Engineer: A lone tyrosine sits on a strand at this site, in company with several arginines. The target is an ArsR family transcriptional regulator from Thioalkalivibrio nitratireducens.

Target sequence: MGDLERLRLLTMLQEGERCVGELVGEHEKLSTVSARLQALHRARLLHRRREARHIYYRLADEHVASLLNNALEHAAERLAPPLRPIPEDDSDELPETS

Starting minibinder, 91 residues: SFFLRLTGKLVDKALGELHDEIKAVFTEEDLEDLEDIAEDLAYNLANNYFEEAGDDGDDDGDDDEIERIAEALIPELKESIRDIIEEKANQ

Backbone model:
Amino acid sequence: MGDLERLRLLTMLQEGERCVGELVGEHEKLSTVSARLQALHRARLLHRRREARHIYYRLADEHVASLLNNALEHAAERLAPPLRPIPEDDSDELPETS
Amino acid sequence: SFFLRLTGKLVDKALGELHDEIKAVFTEEDLEDLEDIAEDLAYNLANNYFEEAGDDGDDDGDDDEIERIAEALIPELKESIRDIIEEKANQ
């Protein structure tokens, strides 16, 4: 999903600016990463600058970083186990063997 | 010249490897950012080329050459990417 990849890029940039090469992971293609970066830059979520032989991206401001943190915390809350899950009362419809 | 052949080869390699991705990912809205797109691609391609060739030593001379190659790639990549986007839009 393009949205997950865009979120991943924003998360990488939370710790500071990165050059394009650092943003292209081992299993990612340059054009896909560049397209994601341009979409985020067009949405004004990133700043871009060139320095010598590298192109750098960074989060546009602290407001963007705060929104990102809030979104990540919300997702983590949905993944965290509830204090008391509603049990289904049944044992194990889970695939136990194969 | 060597320089012109190298840049042409790098553009051809980029288009061969990235054509379907460029067509799938970029839209007419990206024509406004074509310079930035071409710069992203050009600098990464040039850096990777010297890393793969990585031969005349591990020295700083490559940095100037990398920048020079990337700058030469930009106008050619812009034209090629523009053509791909516009062809897609006319279909």

How do they meet?

Analyst: Every structure and binding effect here is computed, not measured. That tyrosine is the target's Y57, and it meets the binder's second helix, which runs past both helical and strand residues. The first helix lies by target K29 and S31, and the third reaches target R50 and R53.

Engineer: Should E21->A/N47->A be avoided?

Analyst: Yes, predicted binding drops sharply. Binder E21, in the first helix, rests against target K29, while N47, in the second, hydrogen-bonds to the target's R53 backbone. Alanine has neither the reach nor the polar groups, but the variant cannot be placed reliably, and either loss could be responsible.

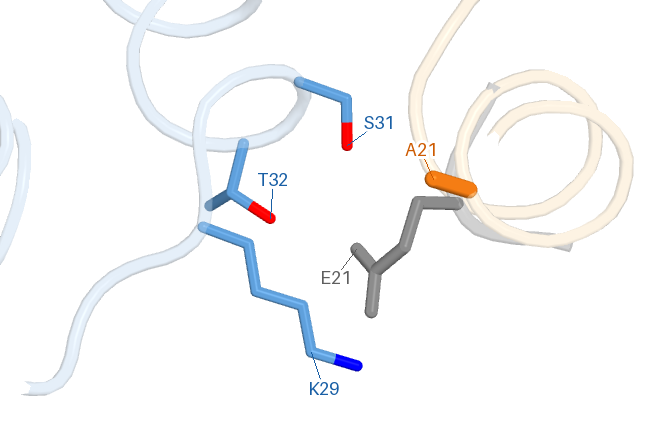
E21->A overlaid on the earlier pose near K29, S31 and T32, with the old side chain gray, the new one orange and target residues blue. Each close-up shows one of several predicted models, with close polar atoms joined by dashes; the text goes by what most predictions agree on, which may be fewer bonds.

Engineer: How does D36->L/N47->Y compare with the best design so far?

Analyst: Its predicted affinity falls far short, and its placement is uncertain. Binder D36, in the second helix, forms a salt bridge with target R48, which leucine cannot do. Tyrosine may also be too long to reproduce N47's backbone bond.

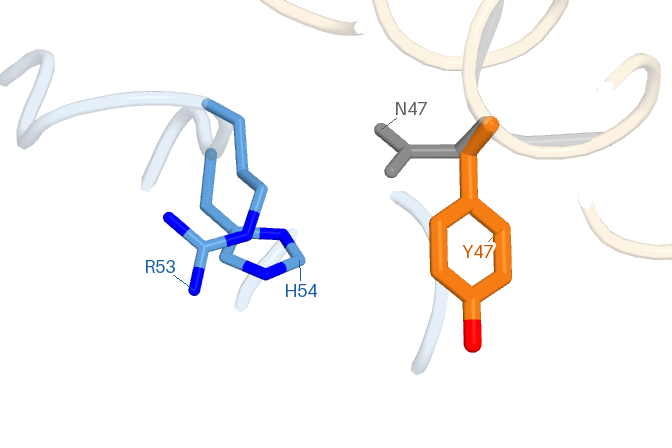
N47->Y overlaid on the earlier pose near target R53 and H54.

Engineer: What does E21->D/I37->A/N47->W do to binding strength?

Analyst: It decreases greatly in the prediction, leaving no dependable arrangement. The acid by target K29 shortens, the second-helix isoleucine against target Q38 shrinks, and a bulky ring replaces N47. Every variant replacing N47 has fared badly, though always with other substitutions present.

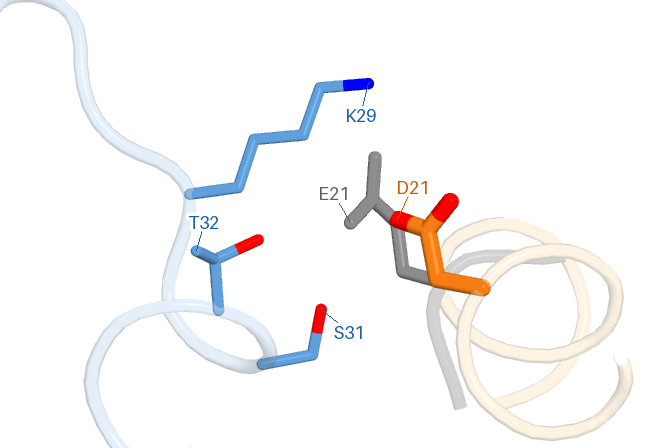
E21->D overlaid on the earlier pose near target K29, S31 and T32.

Engineer: Should I prioritize E17->N?

Analyst: There is no particular reason to, as predicted binding is about the same. Neither side chain keeps steady contact with the target from this first-helix position. The starting design remains the best so far.

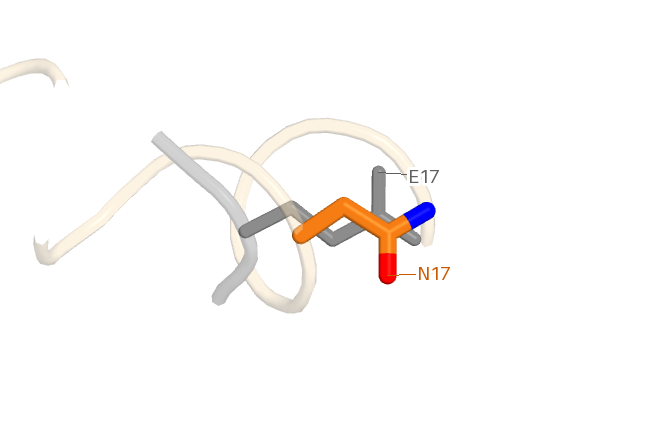
E17->N, with no target residue close enough to draw.

Engineer: Is I22->T/D40->R one to avoid?

Analyst: Yes, modelled binding falls steeply, with no clear docking position. Binder I22 only grazes target S31, but D40, in the second helix, hydrogen-bonds to target S34, Q38 and Y57 and pairs with R48. A long, positive arginine would plausibly disrupt that network, although the pair isolates neither substitution.

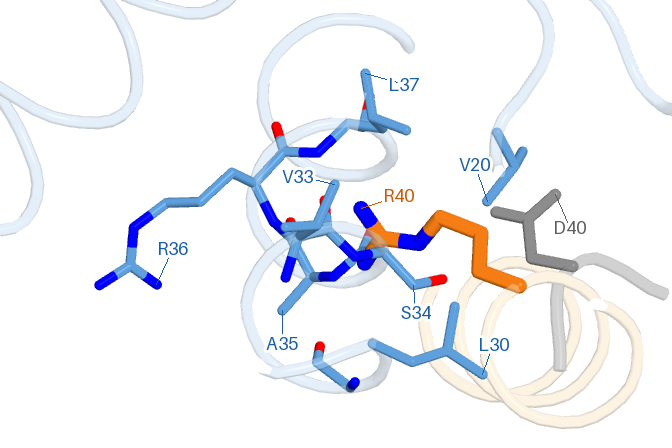
D40->R overlaid on the earlier pose near target V20, L30, S31 and S34.

Engineer: Where does V25->Q/E29->R/L41->G stand against the best design so far?

Analyst: Far below it in predicted affinity, and without a trustworthy fit. Binder V25 and L41 make nonpolar contact with target A35 and L30, and binder E29 forms a salt bridge with target R42. Glutamine adds polarity, arginine reverses the charge, and glycine removes a side chain and may loosen the second helix. Any could contribute.

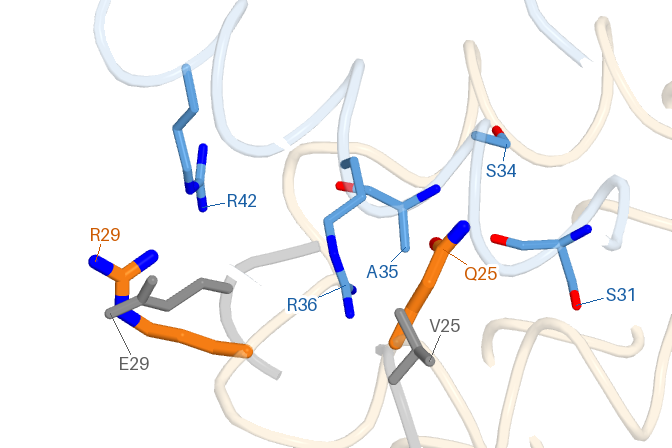
V25->Q and E29->R overlaid on the earlier pose near target S31, A35 and R42.

Engineer: What is the impact of L41->F?

Analyst: Computed binding strength decreases greatly. Leucine sits against target L30, whereas the phenylalanine variant has no reliable placement. Both are hydrophobic, so this single substitution suggests that size and shape matter here.

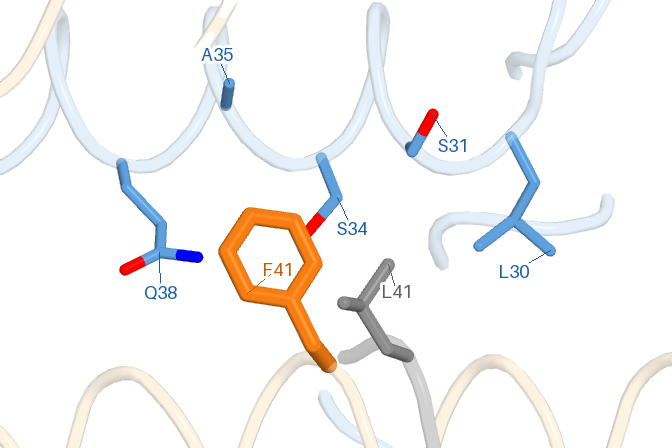
L41->F with target L30, S31, S34, A35 and Q38.

Engineer: Does D36->N deserve priority?

Analyst: Yes, predicted binding rises, making this the best design so far. Asparagine gives up the salt bridge to target R48 but keeps the contact and the backbone hydrogen bond, and its side chain now hydrogen-bonds to target Q38 and R48. An amide can both donate and accept, which may suit this spot, especially as binder E39 and D40 already offer R48 negative charge.

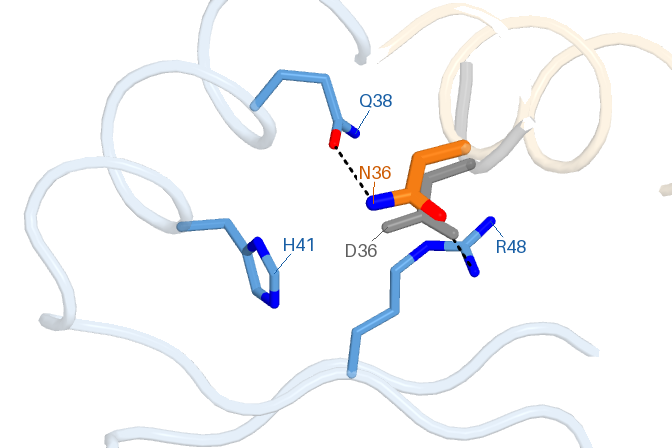
D36->N with target Q38, H41 and R48.

Engineer: With N36 carried forward, should I avoid L18->N/D62->W?

Analyst: Yes, expected binding drops heavily, and the docking becomes uncertain. Binder L18, in the first helix, now just brushes target S31, and D62, in the third, has no steady target contact. Such sparse contacts do not explain the loss.

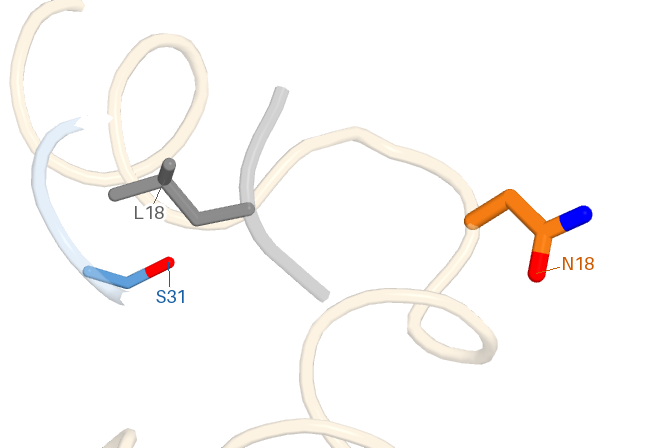
L18->N overlaid on the earlier pose near target S31.

Engineer: How does E21->F/E39->Q/E67->Q compare?

Analyst: It falls far short in the prediction, with no settled position. In the best design so far, binder E21 touches target K29 and S31 and hydrogen-bonds to T32. Binder E39 pairs with target R48, and E67, in the third helix, bonds to the target's R53 backbone. Removing these acids together probably suits such a basic surface poorly.

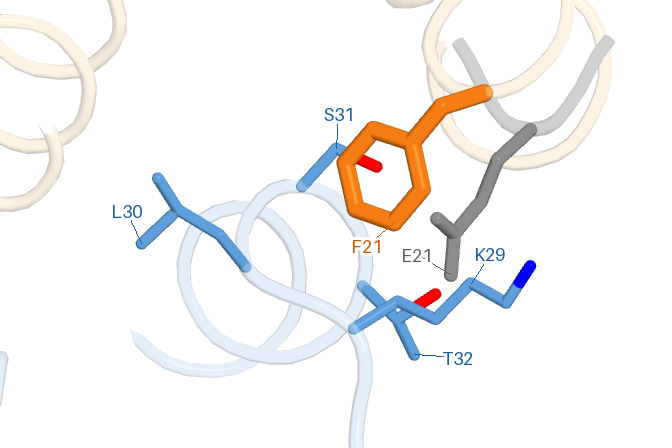
E21->F overlaid on the earlier pose near target K29, L30, S31 and T32.

Engineer: What effect does H19->M have?

Analyst: Predicted binding strength decreases. Neither residue steadily contacts the target, yet binder E21 loses its hydrogen bond to target T32. The effect may be indirect, through a shift in the first helix.

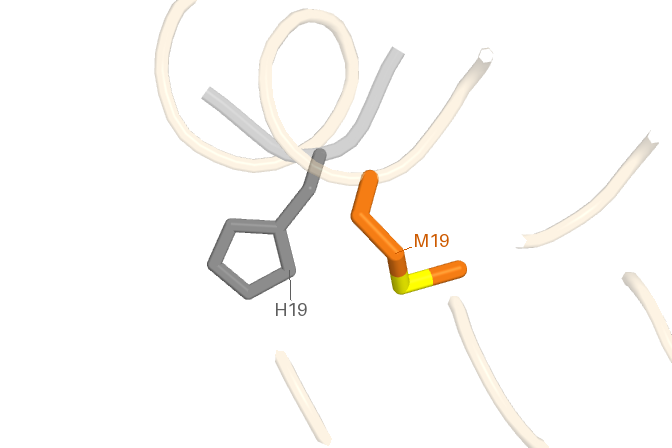
H19->M, with no target residue close enough to draw.

Engineer: Should I put I22->V/D40->Y/E67->D high on my list?

Analyst: No, modelled binding falls sharply, and no convincing arrangement emerges. Valine trims a marginal contact with target S31, and the shorter D67 may miss the target's R53 backbone. Tyrosine puts a large neutral ring where D40 fits against target V20, S34 and Y57. Losing D40's polar network is a plausible cause, again not isolated.

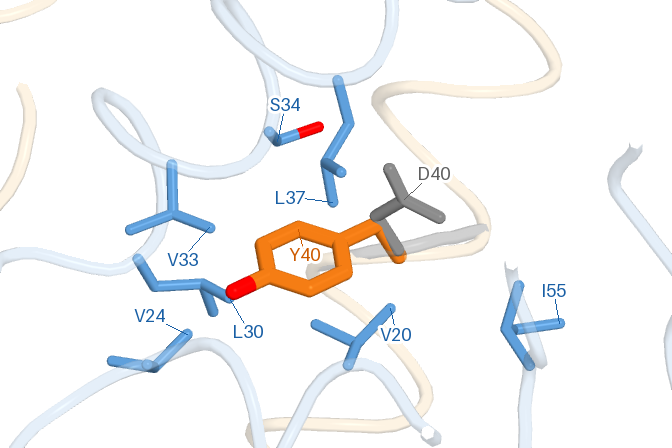
D40->Y overlaid on the earlier pose near target V20, L30, S34 and I55.

Engineer: Should L18->M/E21->D be avoided?

Analyst: No, it boosts predicted binding and becomes the best design so far. Where leucine skims target S31, flexible methionine lies against both L30 and S31. Binder D21 keeps the K29 contact and T32 hydrogen bond and adds a bond to target S31. Both gain contacts, so neither earns sole credit, but D21 is evidently acceptable here despite its earlier appearance in a poor variant.

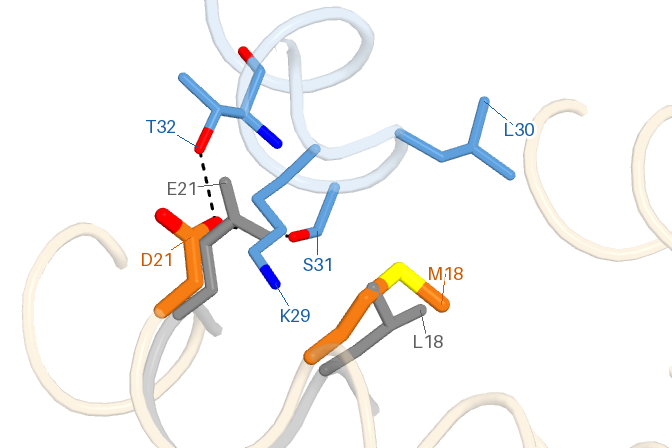
L18->M and E21->D with target K29, L30, S31 and T32.

Engineer: How does E17->N/N44->F/K78->L measure up to that design?

Analyst: Its predicted affinity is far lower, and its placement is unresolved. Binder E17 only grazes target K29, and K78, in the third helix, has no steady target contact. N44, in the second helix, sits against target L30, where phenylalanine may crowd the interface. E17->N was neutral earlier, which casts suspicion on the other two.

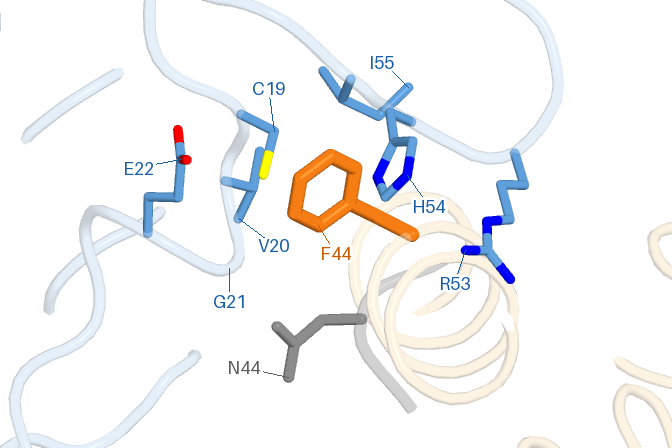
N44->F overlaid on the earlier pose near target V20, R53 and I55.

Engineer: What is the impact of M18->Y/E29->D/I37->V?

Analyst: Computed binding strength increases, and all three carry forward in the best design so far. Tyrosine's broad ring adds target K29 to the L30 and S31 contacts. The smaller V37 meets target S34 instead of Q38, while binder position 29 stays only lightly in touch with target R42. This step cannot separate their contributions.

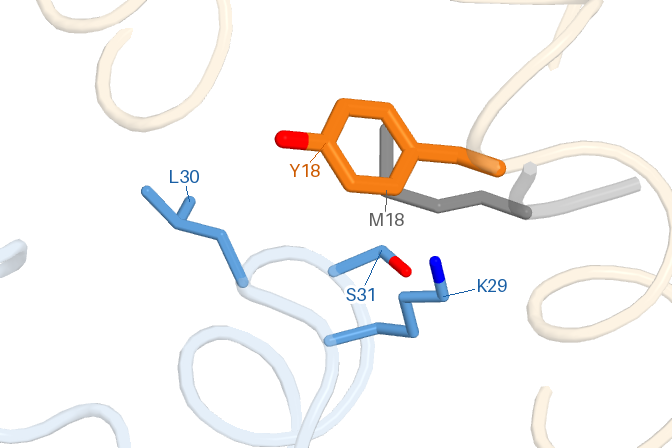
M18->Y with target K29, L30 and S31.

Engineer: Should I prioritize Y18->M?

Analyst: No, predicted binding falls greatly. Methionine loses target K29 and L30 and only brushes S31. Binder E67 gains contact with target R53 and a bond to its backbone, without making up the difference. Tyrosine therefore matters alongside D29 and V37, even though methionine served in the earlier setting.

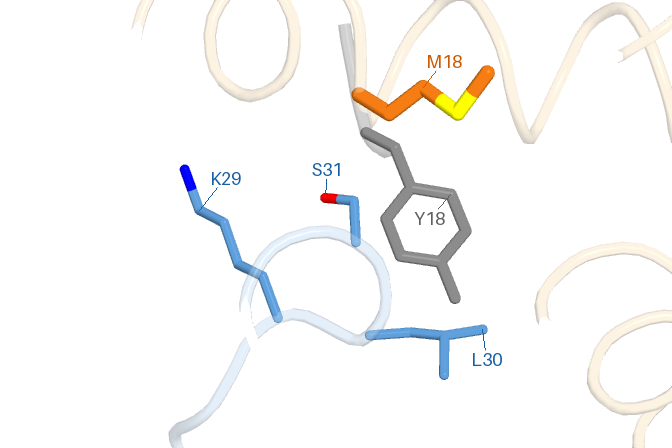
Y18->M with target K29, L30 and S31.

Engineer: Which design is best overall?

Analyst: The one carrying L18->Y/E21->D/E29->D/D36->N/I37->V. Its predicted binding is far better than the starting design's, and its interface is modelled with confidence.

Final sequence: SFFLRLTGKLVDKALGEYHDDIKAVFTEDDLEDLENVAEDLAYNLANNYFEEAGDDGDDDGDDDEIERIAEALIPELKESIRDIIEEKANQ

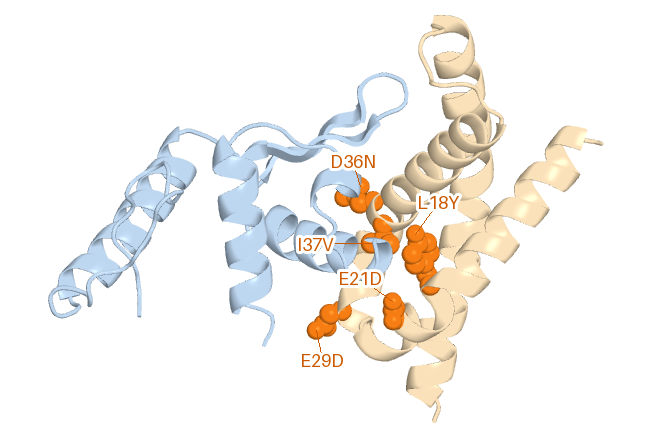
The final complex, with the target pale blue, the binder pale orange and side chains that differ from the start as orange spheres.

Engineer: What does this target want from a binder?

Analyst: The predictions favor a polar, acidic second helix with closely fitted nonpolar contacts. At its center, binder D40 engages target S34, Q38, R48 and Y57, and the amide of N36 bonds to Q38. Binder E32 and D33 pair with target R42, E39 with R48, D63 with R53 and E67 with R50. Binder Y43 lies against target R50, R53 and I55, and N47 bonds to the R53 backbone. These roles rest mostly on modelled contacts, with only N36 tested alone.

Around target K29, L30, S31 and S34, the predictions favor binder tyrosine at 18, a short acid at 21, valine at 37 and leucine at 41, with the firmest evidence for Y18 and L41. They disfavor phenylalanine at 41, methionine at 19, and methionine at 18 in the final setting. Less certainly, because the substitutions came in groups, they argue against bulky residues at 40, 44 and 47 and against removing or reversing the charges that face the target's arginines.